The binder covered a surface of the HTH LytTR-type domain-containing protein from Paenibacillus where two helical stretches met neighbouring strands and loops. This surface was rich in arginine and lysine, with hydrophobic side chains among them. The binder was a 120-residue nanobody. All binding outcomes below were predicted from complexes that were themselves modelled, not measured.

Target sequence: MSYLSVTGNADGSAGIITVDFQDILFLKSNTNESQSILVHTRGGIYYIMGLLRYWVKALNSSGCHFSIVDRGTAVNIDNVARLDRGFKVAYFNNPSDPSSQNCTIAYHRYRLVEKELTMINPDIVIG

Starting nanobody sequence: QVKLQQSGGGLVQPGGSLRLSCAASESVFSINLAGWYRQAPGNQRELVATILSSGVTDYADSVKGRFTISRDNAKNTVYLQMNNLEPGDTAVYYCNLNDDGDPFRPNNYWGQGTQVTVSS

Co-folded model of the target and the binder:
């Protein structure tokens, strides 16, 4: 129902496209360029400007279920397929790419993150 | 830059109740991990309760069923309701904000501390 306007590269020169909220897997702060965020989607990696906490708040106020799980990282809970307790990693459901994108979960957050994610998305596999 | 101002606390008899408050200078609790810690003299600071932005909570075993952490996003405030207090709950209580939403700033903020004393 809702879309995010993103760019094809960090400085915006590749132009604007839109991505469906449903296609967003996770957001990651671009530590090489302050004020930009990598938008990891089913169709590729795109860019937005700003701070992670701003975009998480905006997306959640717009009906999404994003959670900050690690320093500079937020997952779209609806797209998490599996949580690995041993490595503290979230894996996303991307059937066309078996080596698909993943992100780490901070040690001190893991217990709460697992509780939150499984409450919101009961289809998540633990293991 | 984020300031955490605590209130509440004081002296109470065993079995009594207290409510602690922690107000933030920015709208931070709706997107961040918040918690309460406590430190008794001669002891290490220990976790009491935590709450995620979603409202998901976790508690230390010693306080489960007696303490409740909550948040009010409109007031930028997190609370700790402490019921059935015991002398072992006597400590300085600190609120904590863990803000991982900006990797270029410090992500850990503490309130000034509030004394809770449960007289035996």
């Amino acid at each position: 129902m809702s879309y995010l306007s993103v760019t094809g590269n960090a400085d915006g020169s590749a132009g604007i496209i839109t991505v469906d909220f449903q296609d967003i897997l996770f957001l990651k702060s671009n530590t090489n360029e302050s004020q930009s965020i990598l938008v990891h989607t089913r169709g590729g990696i795109y860019y937005i400007m700003g701070l992670l906490r701003y975009w998480v708040k905006a997306l959640n106020s717009s009906g999404c279920h994003f959670s900050i799980v690690d320093r500079g990282t937020a997952v779209n809970i609806d797209n998490v397929a599996r949580l690995d307790r041993g490595f503290k990693v979230a894996y996303f459901n991307n059937p066309s790419d078996p080596s698909s994108q993943n992100c780490t979960i901070a040690y001190h957050r893991y217990r709460l993150v697992e509780k939150e994610l499984t409450m919101i998305n009961p289809d998540i596999v633990i293991g | 830059q984020v300031k955490l101002q605590q209130s509440g606390g004081g002296l109470v008899q065993p079995g009594g109740s207290l409510r602690l408050s922690c107000a933030a200078s920015e709208s931070v609790f709706s997107i961040n991990l918040a918690g309460w810690y406590r430190q008794a003299p001669g002891n290490q600071r220990e976790l009491v309760a935590t709450i995620l932005s979603s409202g998901v909570t976790d508690y230390a075993d010693s306080v489960k069923g007696r303490f409740t952490i909550s948040r009010d996003n409109a007031k930028n405030t997190v609370y700790l309701q402490m019921n059935n207090l015991e002398p072992g709950d006597t400590a300085v209580y600190y609120c904590n904000l863990n803000d991982d939403g900006d990797p270029f700033r410090p992500n850990n903020y503490w309130g000034q501390g509030t004394q809770v004393t449960v007289s035996s």

Residues are numbered sequentially along each chain, without an antibody numbering scheme. Initially, CDR1 touched the target's R53, K57 and R109, CDR2 lay along the helix carrying its L112, K115 and E116, and CDR3 reached its R53, R71, G72 and R109. Each mutant was made from, and compared with, the working design, the best found up to that point.

## Mutant 1: I31T/L33G/D99T/G101E

I31T/L33G/D99T/G101E was a far poorer predicted binder. In CDR1, I31 had rested against the target's R53 and K57, and L33 against its R109. In CDR3, D99 had formed a salt bridge with the target's R53, and G101 a backbone hydrogen bond with its L52. The mutant could not be placed reliably, so its contacts were unknown and no single edit could be blamed.

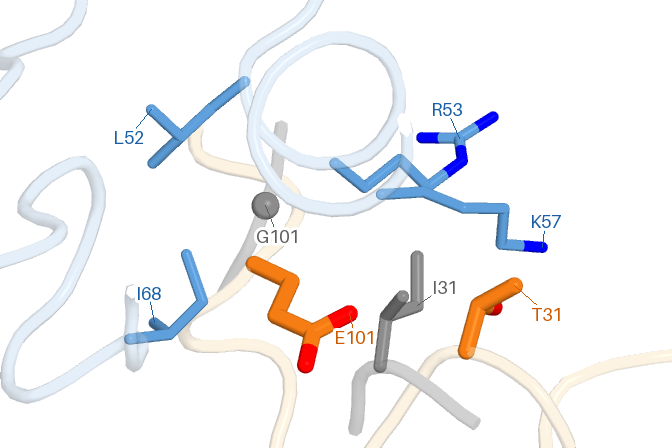
G101E and I31T near the target's L52, R53, K57 and I68, with old side chains in gray, new ones in orange and target residues in blue. Throughout, dashed lines are the polar contacts of just the one model drawn; a bond that most other predictions lack is treated as absent in the text.

## Mutant 2: I31F/S54T/F104Y/N107S

Predicted affinity was lower with I31F/S54T/F104Y/N107S. The binder shifted, and its F31 and S107 made no lasting contact, where their predecessors had touched the target's R53, K57 and R71. In CDR2, T54 kept the serine's hydrogen bond to target E116, while CDR3 residue 104 moved from target T31 and S34 to H108. The binder's L33 also left target R109, and the new contacts elsewhere apparently did not compensate.

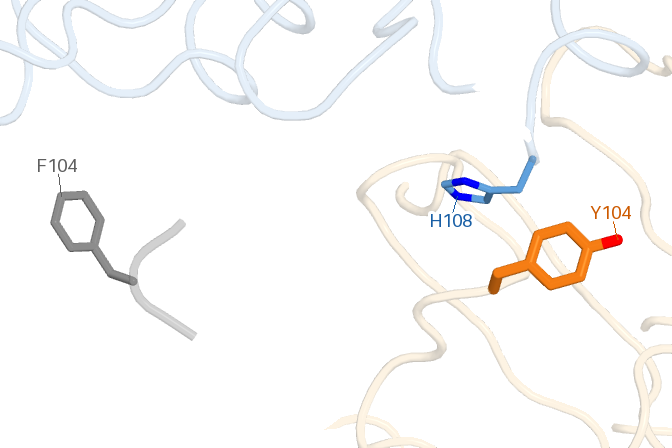
F104Y beside the target's H108, with the old binder laid onto the new pose.

## Mutant 3: D58Y/R105T

With D58Y/R105T, computed binding went down sharply. D58 in CDR2 had bridged to the target's R111 and K115, and R105 in CDR3 had bonded through its backbone to target R71, despite lying near the like charge of R53. No dependable complex emerged. Losing two salt bridges was a plausible cause, although the edits were not separated.

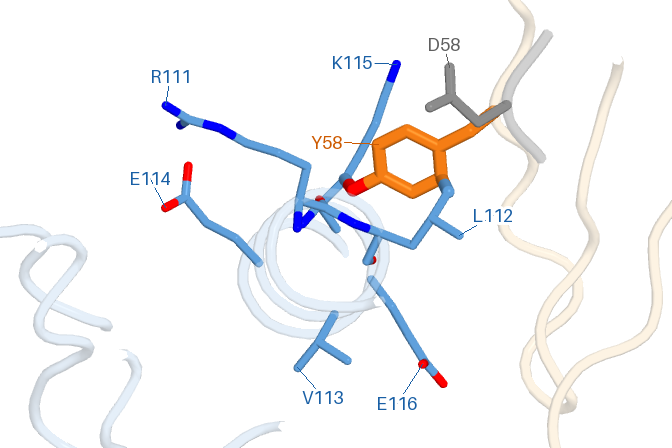
D58Y beside the target's R111 to E116.

## Mutant 4: D58S/D102F

D58S/D102F was predicted to bind much more weakly. It removed the binder's salt bridges from D58 to target R111 and K115, and from D102 in CDR3 to target R53. Again the model found no convincing placement. Both mutants lacking D58 had fared badly, suggesting that this basic patch favored an acid, though each carried a second edit.

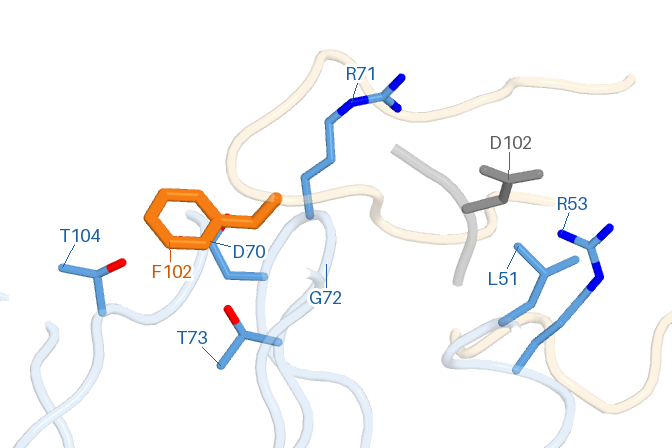
D102F near the target's L51, R53 and R71, with the mutant laid onto the earlier design's pose.

## Mutant 5: G101Q

G101Q left predicted affinity essentially unchanged. The glycine's backbone bond to target L52 gave way to glutamine packing against target R53 and I68. The binder's N32 gained contacts, while its I31 and N98 each lost one. There seemed to be room for a side chain here, but glutamine brought no net benefit and was not kept.

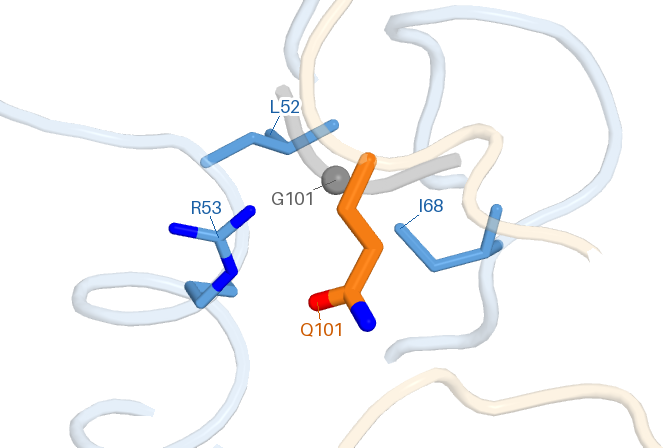
G101Q with the target's L52, R53 and I68.

## Mutant 6: P106D

P106D scored above the starting nanobody and became the working design. Neither side chain at this CDR3 position held a contact with the target. Elsewhere, the binder's S30 gained packing against target R53, and its N98 lost a backbone bond to R109. These changes did not explain the gain, which may have reflected loop flexibility or added negative charge near a basic surface.

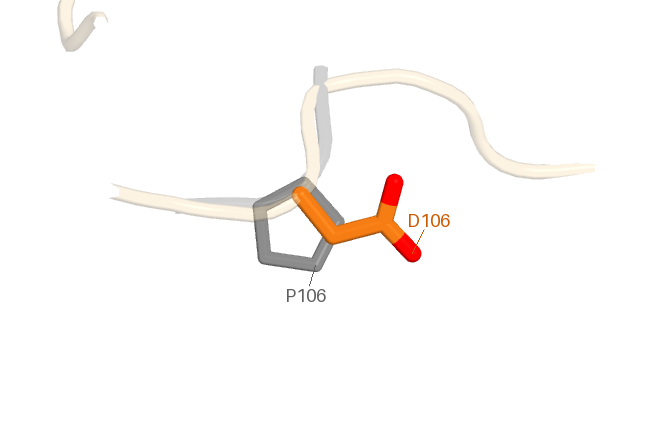
P106D, with no target residue close enough to be drawn.

## Mutant 7: D100Y

Computed binding fell steeply with D100Y. The tyrosine preserved this CDR3 position's packing on target D70, R71 and R109 and its backbone bond to G72, and additionally reached A106 and H108. However, the salt bridge to target R109 disappeared, as did contacts from the binder's P103 and R105. Broader packing apparently could not replace an acidic partner for R109.

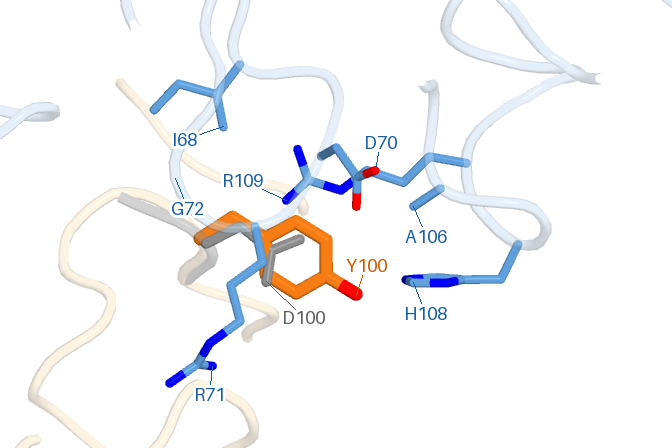
D100Y among the target's D70, R71, G72, A106, H108 and R109.

## Mutant 8: F29V/S54R/D100L/F104M

F29V/S54R/D100L/F104M scored below the working design. V29 in CDR1 lost a backbone bond to target K57, and M104 lost the phenylalanine's packing on target T31 and S34. R54 reached further than serine, to the target's N60, H65, F66 and I120. L100 retained the aspartate's packing but not its salt bridge, so target R109 again lost its acid, one of several possible causes.

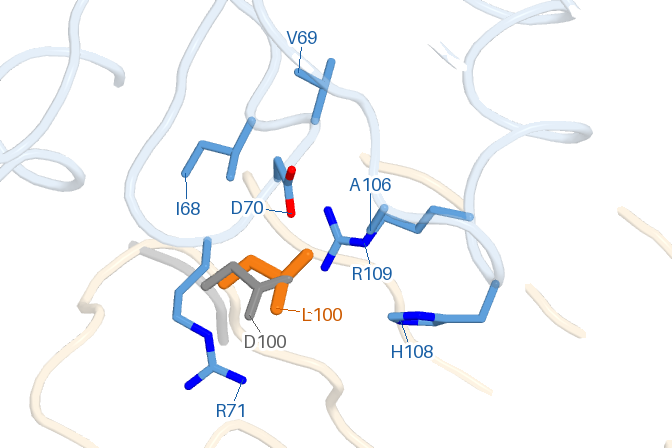
D100L with the target's D70, R71, H108 and R109.

## Mutant 9: N98E

N98E was a poorer predicted binder. In CDR3, the asparagine's hydrogen bond to target R109 became a salt bridge, and the glutamate also bonded to H108. Meanwhile, the binder's D100 lost its packing on target D70 and R109. The two nearby acids may have competed for one arginine.

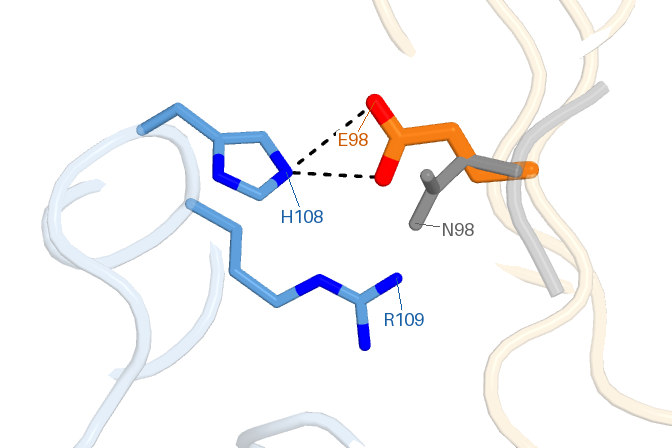
N98E facing the target's H108 and R109.

## Mutant 10: L33Y/T57I

Predicted affinity was far lower for L33Y/T57I. The binder's L33 had lain against target R109, and T57 in CDR2 had made a backbone bond to target K115. The mutant's position on the target was too uncertain to show which edit was responsible.

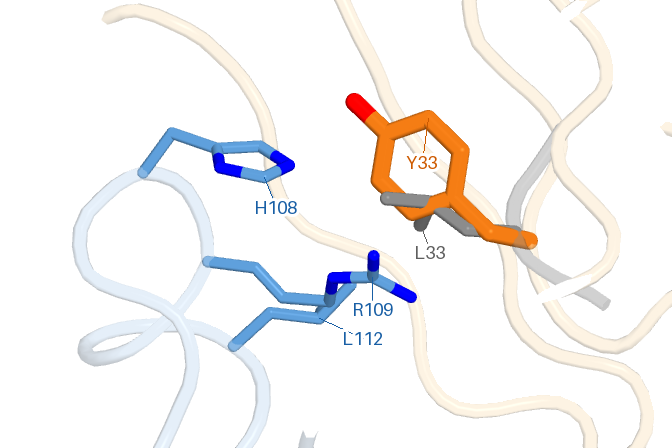
L33Y near the target's H108, R109 and L112.

## Mutant 11: T50H

T50H was predicted to bind more tightly and was carried forward alongside P106D. The threonine in CDR2 had only grazed target L112, whereas the histidine packed against it. The binder's D100 also gained a hydrogen bond to target H108. The larger ring probably filled space beside the hydrophobic leucine.

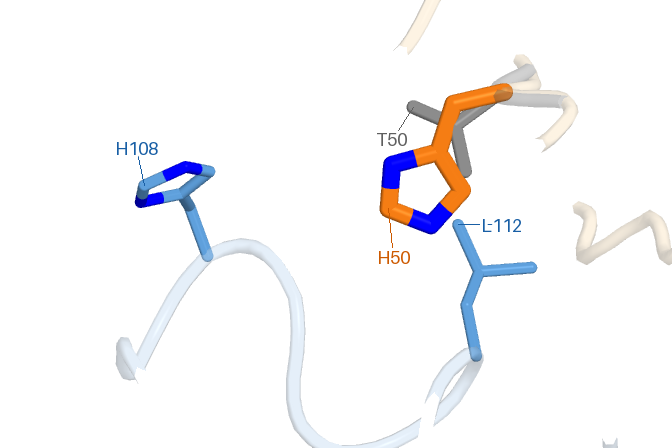
T50H with the target's H108 and L112.

## Mutant 12: Y59K/N98E/D100Y/G101F

Computed binding went up with Y59K/N98E/D100Y/G101F, and all four edits entered the working design. CDR2 position 59 had no stable contact before or after. E98 bonded to target H108 and formed a salt bridge with R109, while Y100 extended the aspartate's packing to target I68, A106 and H108. F101 lay against the target's L52, R53, V56 and I68, a largely hydrophobic patch that glycine had scarcely reached.

N98E and D100Y had each lowered predicted affinity alone. Together they plausibly divided the work, with glutamate supplying the charge and freeing position 100 for a ring. G101F, Y59K and the inherited T50H could also have contributed.

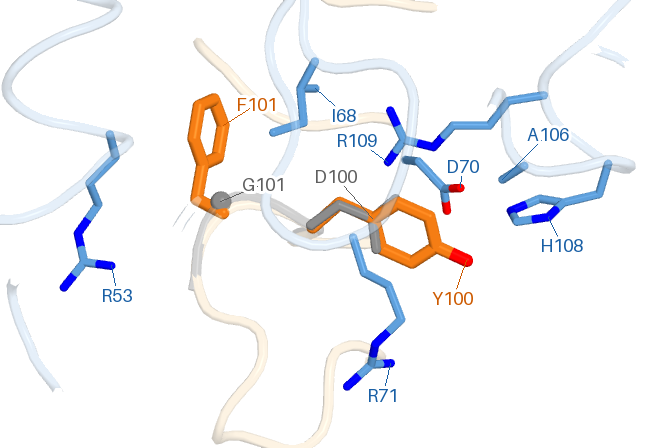
D100Y and G101F among the target's R53, I68, D70, R71, H108 and R109.

## Mutant 13: L33D

L33D scored far below the working design. The aspartate exchanged leucine's packing on target R109 for a salt bridge, but the binder's E98 lost its contacts with target H108, and its D58 lost the bridge to K115. As with N98E alone, a second acid at R109 appeared to disturb existing contacts, here at the added cost of a hydrophobic side chain.

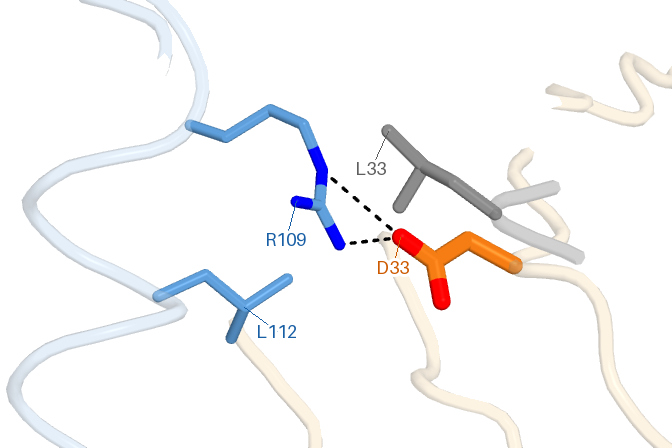
L33D beside the target's R109 and L112.

## Mutant 14: L52M/F101L

The L52M/F101L mutant was predicted to bind more weakly. In CDR2, M52 still touched target L112 but lost the leucine's contact with E116. L101 kept the target's L52, R53 and I68 but fell short of V56. Both edits reduced packing, and either could have caused the decline.

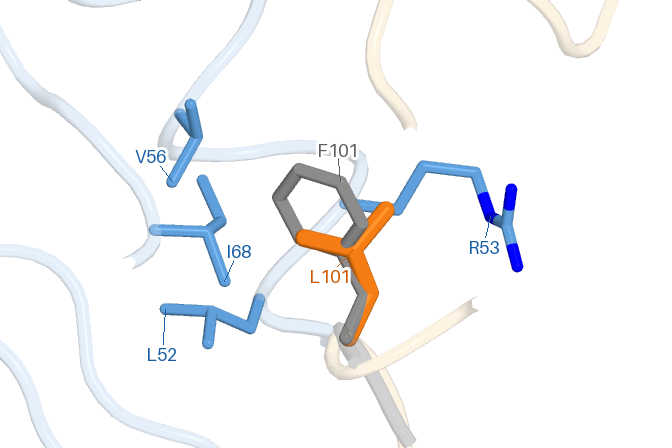
F101L with the target's L52, R53, V56 and I68.

## Mutant 15: L33F

L33F scored level with the working design and was not adopted. The phenylalanine kept leucine's contact with target R109 and added L112 and V113. The binder's H50 and N96 gained hydrogen bonds to that arginine, but its E98 and S54 lost contacts. The larger hydrophobic residue seemed to be tolerated, with gains and losses cancelling.

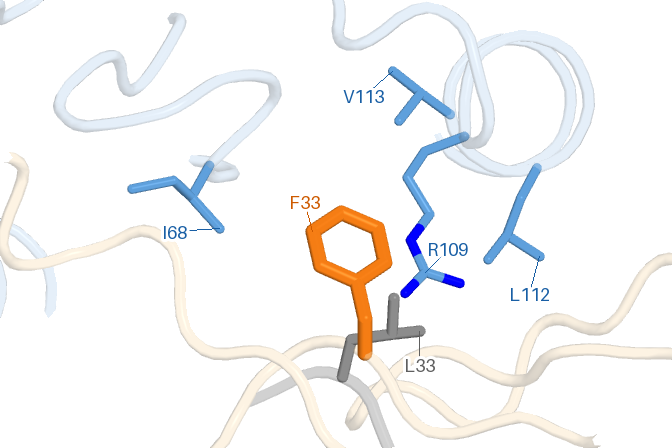
L33F with the target's I68, R109, L112 and V113.

## Mutant 16: I31L/R105N

Predicted affinity was higher with I31L/R105N, and both edits were kept. L31 added target V56 to the isoleucine's contact with K57, and N105 made a backbone bond to target R71, which the arginine had by then hardly touched. CDR1 also gained a salt bridge from E26 to target K57 and hydrogen bonds from S30 and N32 to target R53. Closer CDR1 contact and the removal of a positive charge may both have helped.

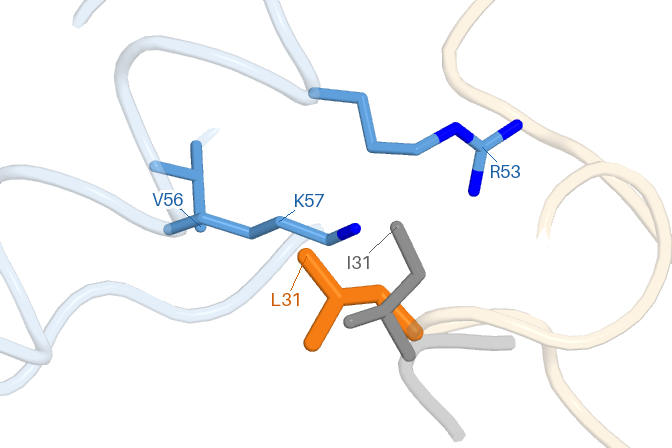
I31L with the target's R53, V56 and K57.

## The resulting design

The best design overall carried I31L/T50H/Y59K/N98E/D100Y/G101F/R105N/P106D. It was a far better predicted binder than the starting nanobody, with a confidently modelled interface.

Final nanobody sequence: QVKLQQSGGGLVQPGGSLRLSCAASESVFSLNLAGWYRQAPGNQRELVAHILSSGVTDKADSVKGRFTISRDNAKNTVYLQMNNLEPGDTAVYYCNLEDYFDPFNDNNYWGQGTQVTVSS

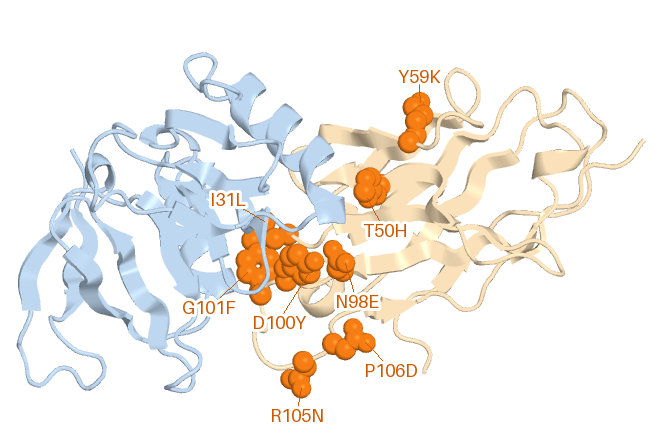
The final complex, with the target in pale blue, the binder in pale orange and side chains differing from the start as orange spheres.

The predictions favored acids placed against this target's basic residues: binder D58 at R111 and K115, D99 at R53, and E98 at R109. With E98 present, they favored aromatic rings in CDR3, Y100 across target R71, H108 and R109, and F101 on target L52, V56 and I68. Further support came from the binder's H50 and L52 on target L112, its L31 on target V56 and K57, and leucine or phenylalanine at position 33 against target R109. Aspartate at binder position 106 helped without a steady contact, and neutral asparagine at 105 accompanied a gain.

The predictions argued against leaving target R109 without an acid or crowding it with two, and, less certainly, against replacing the binder's D58 or shrinking its F101. Additional contacts did not by themselves raise predicted affinity, and an edit's value depended on the residues around it.